Mutating a minibinder against a SnoaL-like protein from Haladaptatus

The binder covers a surface of strands and neighbouring loops on its target, a SnoaL-like domain-containing protein from Haladaptatus. Phenylalanine, methionine and proline side chains lie there among arginines and acidic residues, and the 86-residue minibinder faces them with helices 1 and 4. All structures and binding outcomes described here are computed predictions, and none has been measured.

Target sequence: MDSEAVVRAYYDSIDAHDYETFAGLFTPDVVHERPDRTIEGRDTLVSFMRDDRPNKETSHELSRVEENEESTVAEGHLLDADGEEMFAFEDDFTVVDGRIARIRTRTR

Starting binder sequence: SKEELKEKIKKMMEKGYENFKDSVTDPELKKALDELAELAKNFKNVNDAMIERVAKVLEKLIADLPYEASAYFEFVYNKLEELAKQ

In silico complex, binder last:
């Protein structure tokens, strides 16, 4: 799966609450660096996204996905259940052999 | 317009309370969310003192809540700054 396709699937699977598809997108040792914590390991990341997000009734509206030599960058907005903007984000993905190995998240 | 921005901020304050009140267990953070909801009730008639108070409540929420919630309140704070710069 090419890098842009796997990155788009990351957001689509979160928004659809499709955690079986979501789990398949990562290397086993994936690392997700986020402003409040670092999550290590596929099983831990899947469990966190399924069970522990403060608000799971959200959707991601992507503004831009740009594939670079070393990473793929996605920019967008998190929307609430009514489609109203919650905040803007930027995610930097490292994709290895069609699977996400690292995510670095920051707010914009 | 200035009035549209005030109404948007009021709505965002109310949504912040509704979206996060049940996930917060820290009594001080619950109290901050409650105060935010109270301040939202009169936000259309906001003055500089109320803007300062809302900013202080948001600063506490931003500092102490986990990601996604803190990012949301930072976004609200940025809208409040837009209003103050009118």

Each variant adds one mutation to the running best, initially the starting design, and is compared with it.

Binder Y67, in helix 4, lies against target R34, P35, D36, F87, T105 and T107 and makes a backbone hydrogen bond to D36. Does Y67->S strengthen or weaken the complex?

Result: It greatly weakens the predicted complex. The binder can no longer be placed confidently on the target, probably because serine cannot fill the space occupied by the aromatic ring.

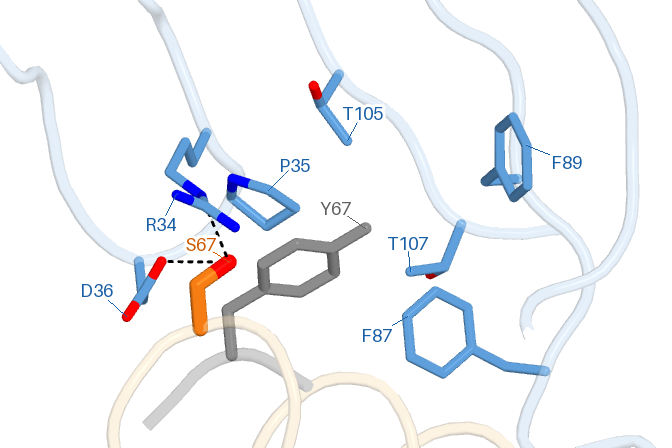
Y67->S near target R34, D36 and F87, with the old side chain gray, the new one orange and target residues blue. These views use one predicted model apiece and draw its polar contacts as dashes; a bond that most other predictions lack is treated as absent in the text.

Binder S23, in helix 1, only grazes target P54. Is binding diminished in the S23->Y variant?

Result: No; predicted binding is enhanced, and this variant becomes the running best. The tyrosine rests against target P54. Aromatic rings pair well with proline rings, which may explain the gain.

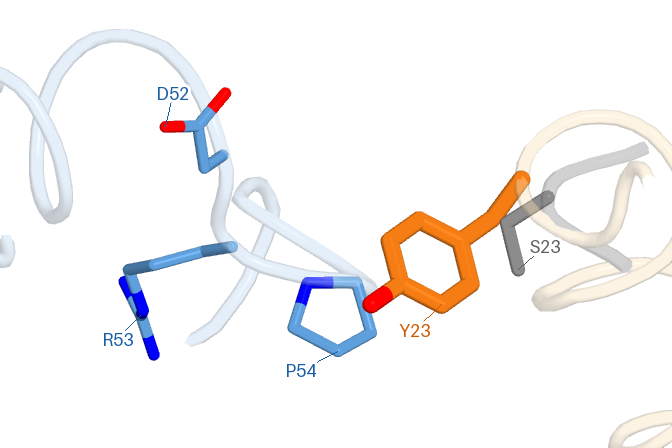
S23->Y with target D52, R53 and P54.

Binder E74, in helix 4, makes marginal contact with target T107. After E74->R, how well does the binder bind?

Result: Probably less well than before. Arginine also just brushes T107, while binder E68 loses its salt bridge to target R53 and binder A69 loses contact with target P54. The charge reversal may act indirectly, by shifting the helix.

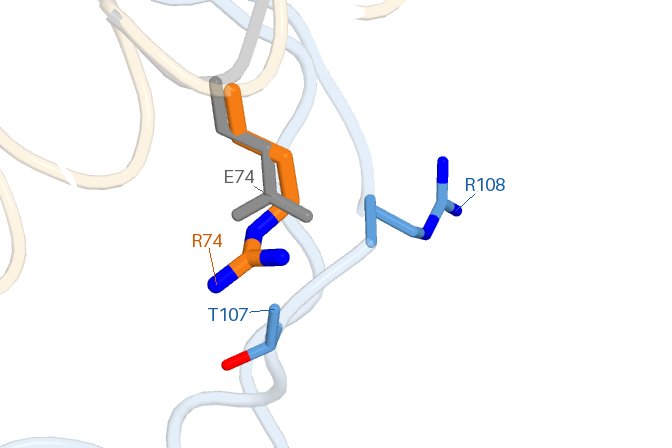
E74->R with target T107 and R108.

Binder P66 sits in a loop, lightly touching target D36, R37 and P54. Does P66->D reduce affinity?

Result: Yes, it reduces predicted affinity. Aspartate forms a salt bridge with target R37 but lies near the like-charged D36. Binder E68 also parts from target R53 and F87, and binder A69 from target P54. Repulsion and the loss of proline's rigidity may outweigh the new bridge.

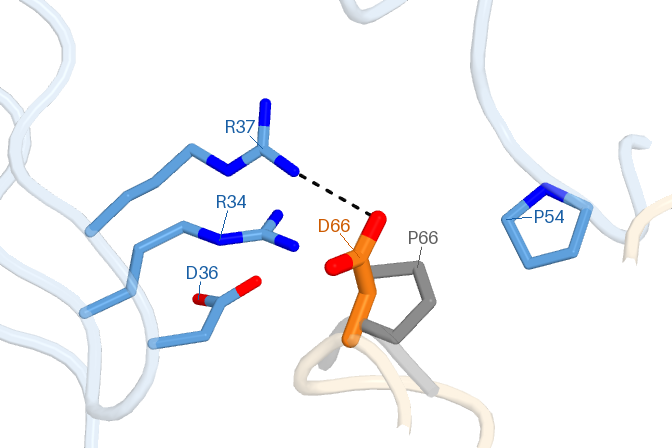
P66->D with target R34, D36, R37 and P54.

Binder A69, in helix 4, sits against target P54. Would A69->W likely compromise the binder's hold?

Result: Yes, the predicted hold is severely compromised. No reliable bound arrangement emerges, suggesting that there is too little room here for tryptophan.

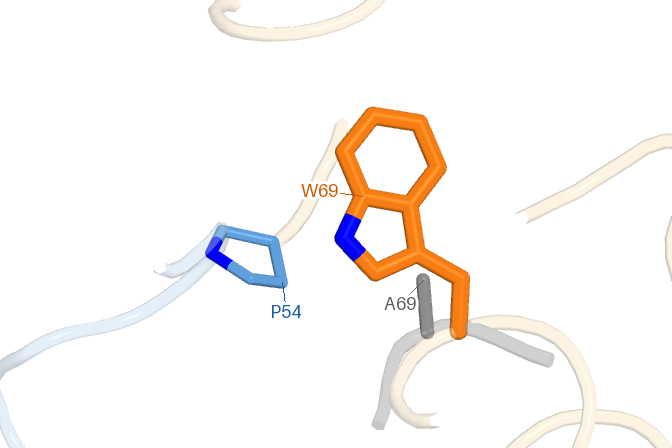
A69->W beside target P54.

Binder E68, in helix 4, forms a salt bridge with target R53 and touches P54 and F87. Is a colleague's hunch true, that E68->A binds more poorly than the running best?

Result: Yes, it is predicted to bind far more poorly. Alanine keeps only the contact with target F87. Losing both the charge and the reach of glutamate is the likely cause.

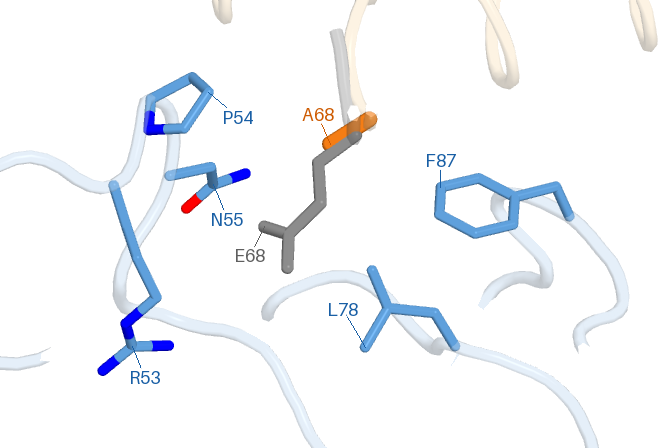
E68->A with target R53, P54 and F87.

The methyl group of binder A69 meets target P54. Does A69->K strengthen or weaken the complex?

Result: It sharply weakens the modelled complex, leaving the binder's placement uncertain. Lysine and tryptophan differ in chemistry but are both much larger than alanine, so crowding is a plausible shared cause.

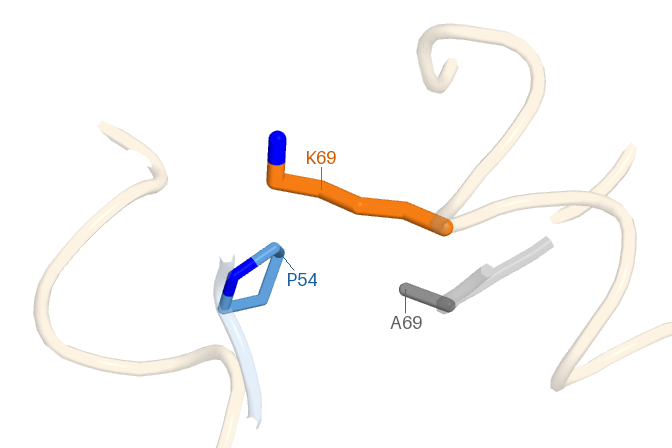
A69->K beside target P54.

Binder K15, in helix 1, forms salt bridges with D80 and D82 in a target loop. Is binding diminished in the K15->R variant?

Result: No, predicted binding is about the same, and the running best keeps lysine. Arginine retains the bridge to target D80 and trades the one to D82 for contact with E84. Either positive side chain seems to suit this acidic stretch.

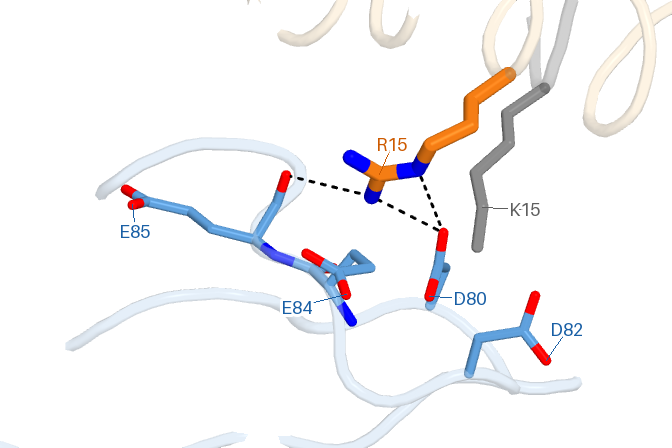
K15->R with target D80, D82 and E84.

Binder E68 pairs its charge with target R53 while lying against P54 and F87. After E68->Q, how well does the binder bind?

Result: Probably less well than before. Glutamine touches target P54, N55, L78 and F87 and hydrogen-bonds to the N55 backbone, but the salt bridge is gone and binder A69 leaves target P54. The new contacts apparently do not make up for the missing charge.

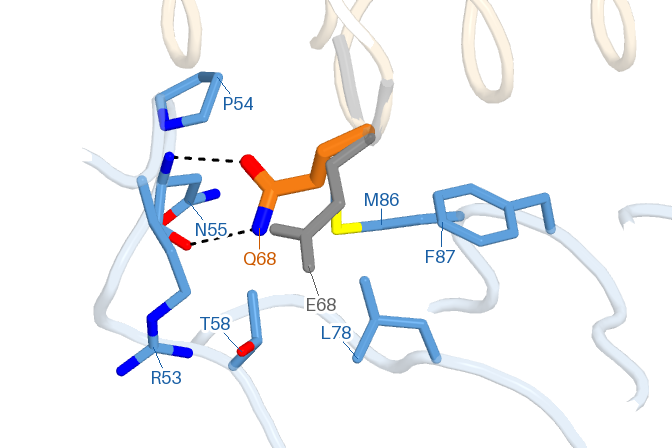
E68->Q with target R53, P54, N55, L78 and F87.

The side chain of binder E68 reaches target R53, P54 and F87. Does E68->D reduce affinity?

Result: Yes, computed affinity falls a long way. Aspartate touches only target P54, and a new contact between binder F20 and target M86 does not compensate. The charge is unchanged, but a side chain one carbon shorter seems unable to deliver it to target R53.

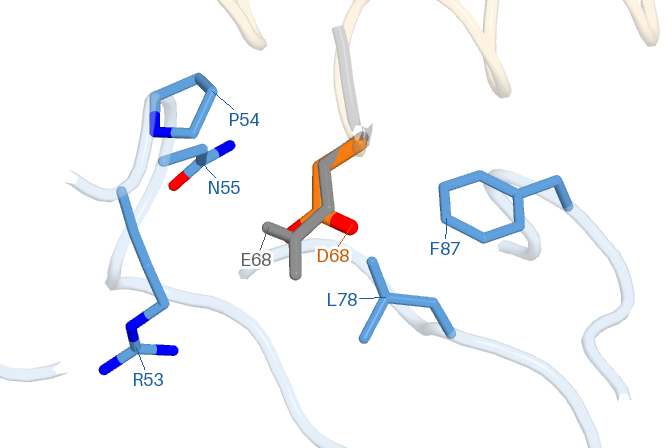
E68->D with target R53, P54 and F87.

Binder E68 places a negative charge by target R53, alongside P54 and F87. Would E68->K likely compromise the binder's hold?

Result: Yes, the expected hold is much weaker. Lysine lies against target L78 and F87 with no salt bridge. Binder F20 gains contact with target M86, but binder A69 and F75 lose target P54 and E85, respectively. A positive side chain cannot pair with arginine, which probably accounts for much of the loss.

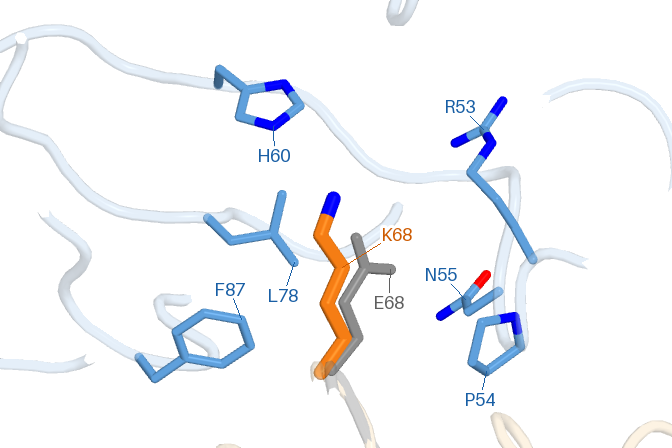
E68->K with target R53, L78 and F87.

Binder N19, in helix 1, skims target P54 and N55. Is a colleague's hunch true, that N19->M binds more poorly than the running best?

Result: No, it is predicted to bind far more strongly, and it joins S23->Y in the running best. The methionine settles against target M86, which binder Y72 and F75 also touch. Its long, flexible, nonpolar side chain probably extends that hydrophobic cluster in a way asparagine cannot.

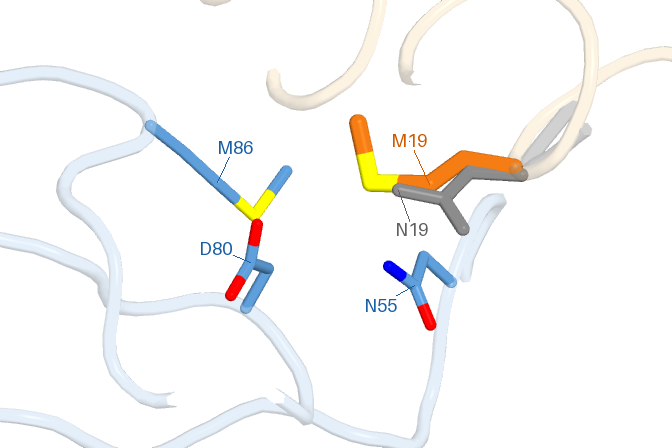
N19->M with target N55, D80 and M86.

Binder M12, in helix 1, has no consistent contact with the target. Does M12->L strengthen or weaken the complex?

Result: It does neither appreciably in the prediction, and is not carried forward. Leucine also stays clear of the target, so this mild nonpolar swap probably leaves the interface undisturbed.

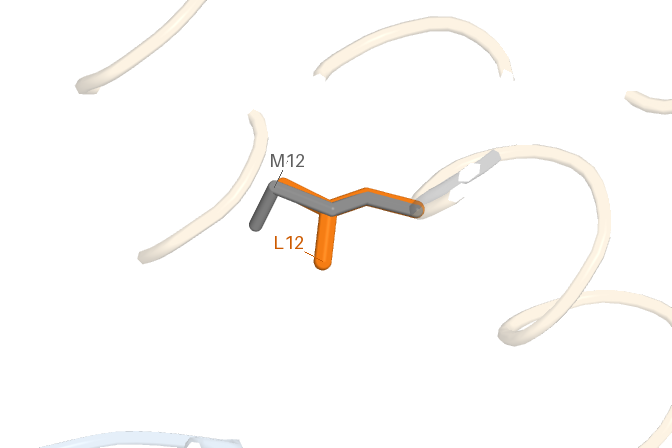
M12->L, with no target residue near enough to be drawn.

Binder F75, in helix 4, covers target E85, M86 and F87. Is binding diminished in the F75->R variant?

Result: Yes, predicted binding is diminished. Arginine lies along target E85, making a salt bridge and a hydrogen bond to its backbone, and binder K15 gains a bridge to target E84. However, this position no longer touches target M86 or F87. That nonpolar packing appears to be worth more than the added polar bonds, which must compete with water.

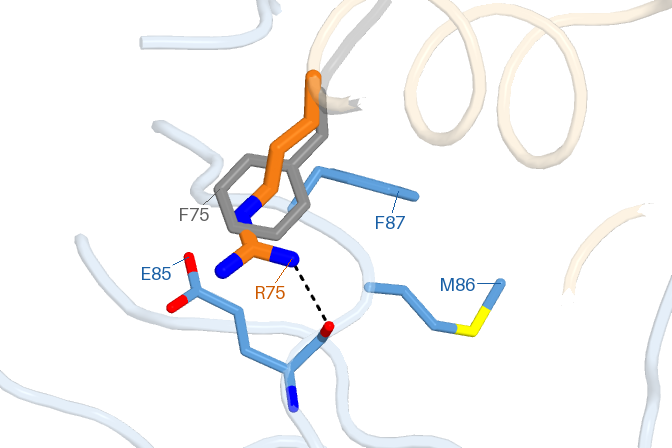
F75->R with target E85, M86 and F87.

Binder A69 still rests on target P54 in the running best. After A69->I, how well does the binder bind?

Result: Probably less well than before. Isoleucine keeps the P54 contact, but binder E68 leaves target R53 and F87 for a salt bridge with target R34, close to the negative D36. The extra bulk seems to displace its neighbour, consistent with limited room at this position.

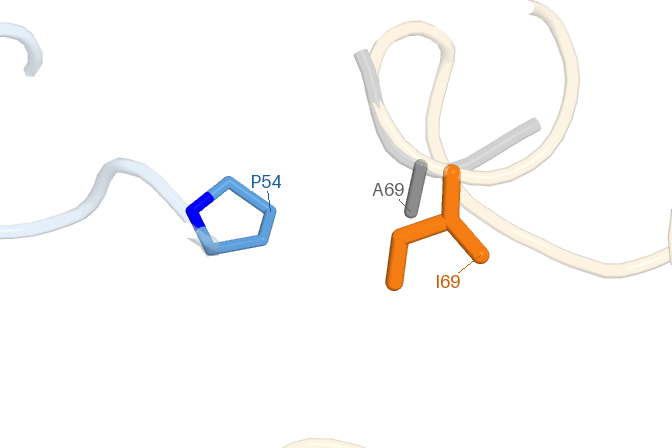
A69->I beside target P54.

Binder F20, in helix 1, presses against target P54. Does F20->V reduce affinity?

Result: Yes, it greatly reduces predicted affinity. Valine makes no lasting target contact, binder M19 moves from target M86 to P54 and N55, and binder A69 loses target P54. The large ring may both cover the proline and keep nearby side chains in position.

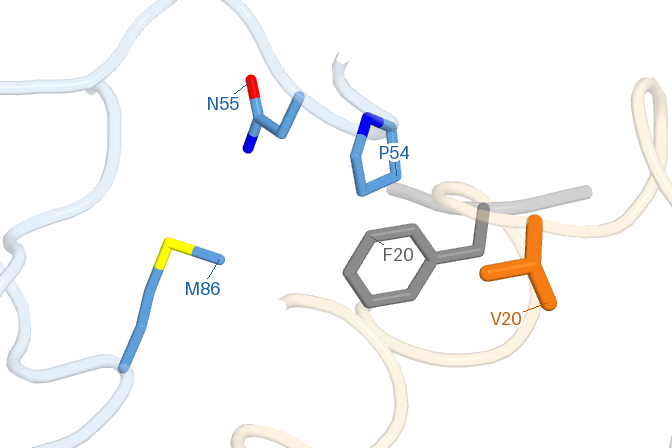
F20->V with target P54, N55 and M86.

Binder E7, in helix 1, has no regular partner on the target. Would E7->A likely compromise the binder's hold?

Result: Unlikely; the predicted hold stays about the same, and the running best is unchanged. Alanine has no target partner either. A salt bridge appears between binder K11 and target E84, without evident benefit.

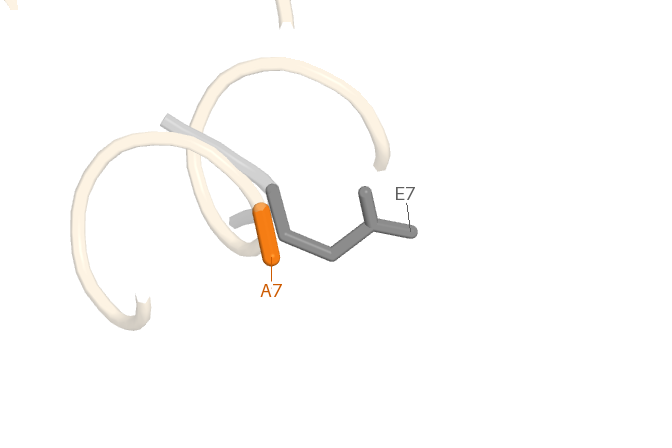
E7->A, with no target residue close enough to show.

The ring of binder F20 lies on target P54. Is a colleague's hunch true, that F20->N binds more poorly than the running best?

Result: Yes, modelled binding is far poorer, and the binder finds no dependable position on the target. Since nonpolar valine and polar asparagine both fall well short, the size of the ring probably matters as well as its hydrophobicity.

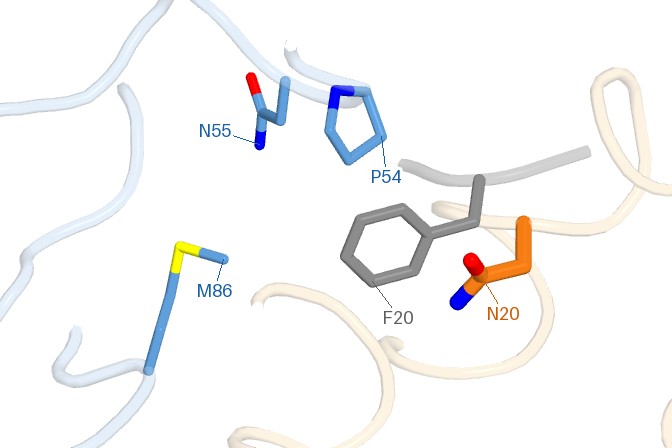
F20->N with target P54, N55 and M86.

Binder M19, in helix 1, leans on target M86. Does M19->T strengthen or weaken the complex?

Result: It weakens the predicted complex. Threonine touches target N55 instead of M86. Like the original asparagine, it is probably too short and polar to join the hydrophobic cluster.

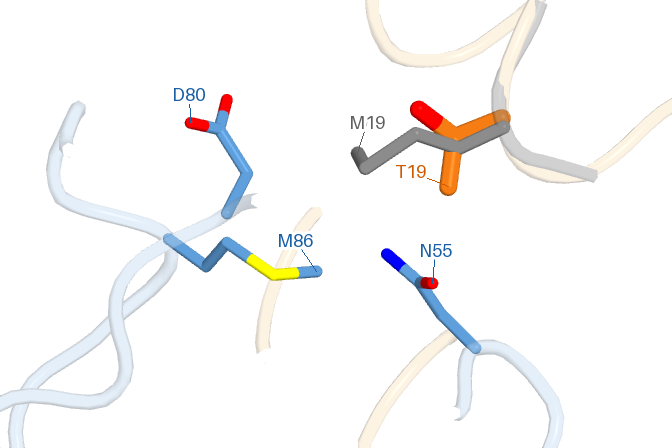
M19->T with target N55, D80 and M86.

The best design overall is N19->M/S23->Y. It is predicted to bind far better than the starting design, and its interface is modelled with confidence.

Final binder sequence: SKEELKEKIKKMMEKGYEMFKDYVTDPELKKALDELAELAKNFKNVNDAMIERVAKVLEKLIADLPYEASAYFEFVYNKLEELAKQ

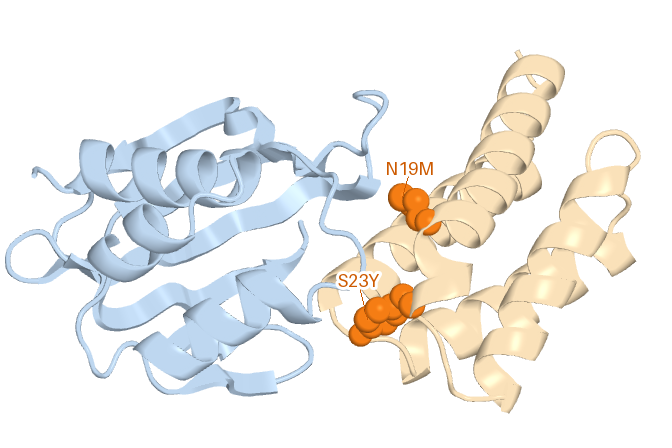
The whole final complex, with the target pale blue, the binder pale orange and the side chains of N19->M/S23->Y as orange spheres.

What does this target want from a binder? The predictions favor nonpolar cover over two areas. Around target P54, they favor aromatic rings at binder positions 20 and 23 and a small alanine at 69. Over target M86 and F87, they favor a long, nonpolar methionine at binder position 19 and phenylalanine at 75. Binder A71 and Y72 also touch this second area, though no variant tests them. At binder position 67, they favor a large tyrosine ring spanning the target's R34 to D36 segment and nearby strands.

Among charged residues, the predictions favor glutamate at binder position 68, with both the length and the charge to pair with target R53, and either lysine or arginine at binder position 15, facing the acidic loop around target D80.

They disfavor shrinking binder F20 or Y67, enlarging A69, replacing E68 even with a close relative, or putting a short polar residue at 19. Aspartate at binder position 66 and arginine at 74 or 75 also lower predicted binding. In these models, a new salt bridge does not pay when it costs existing nonpolar packing or the pairing of binder E68 with target R53.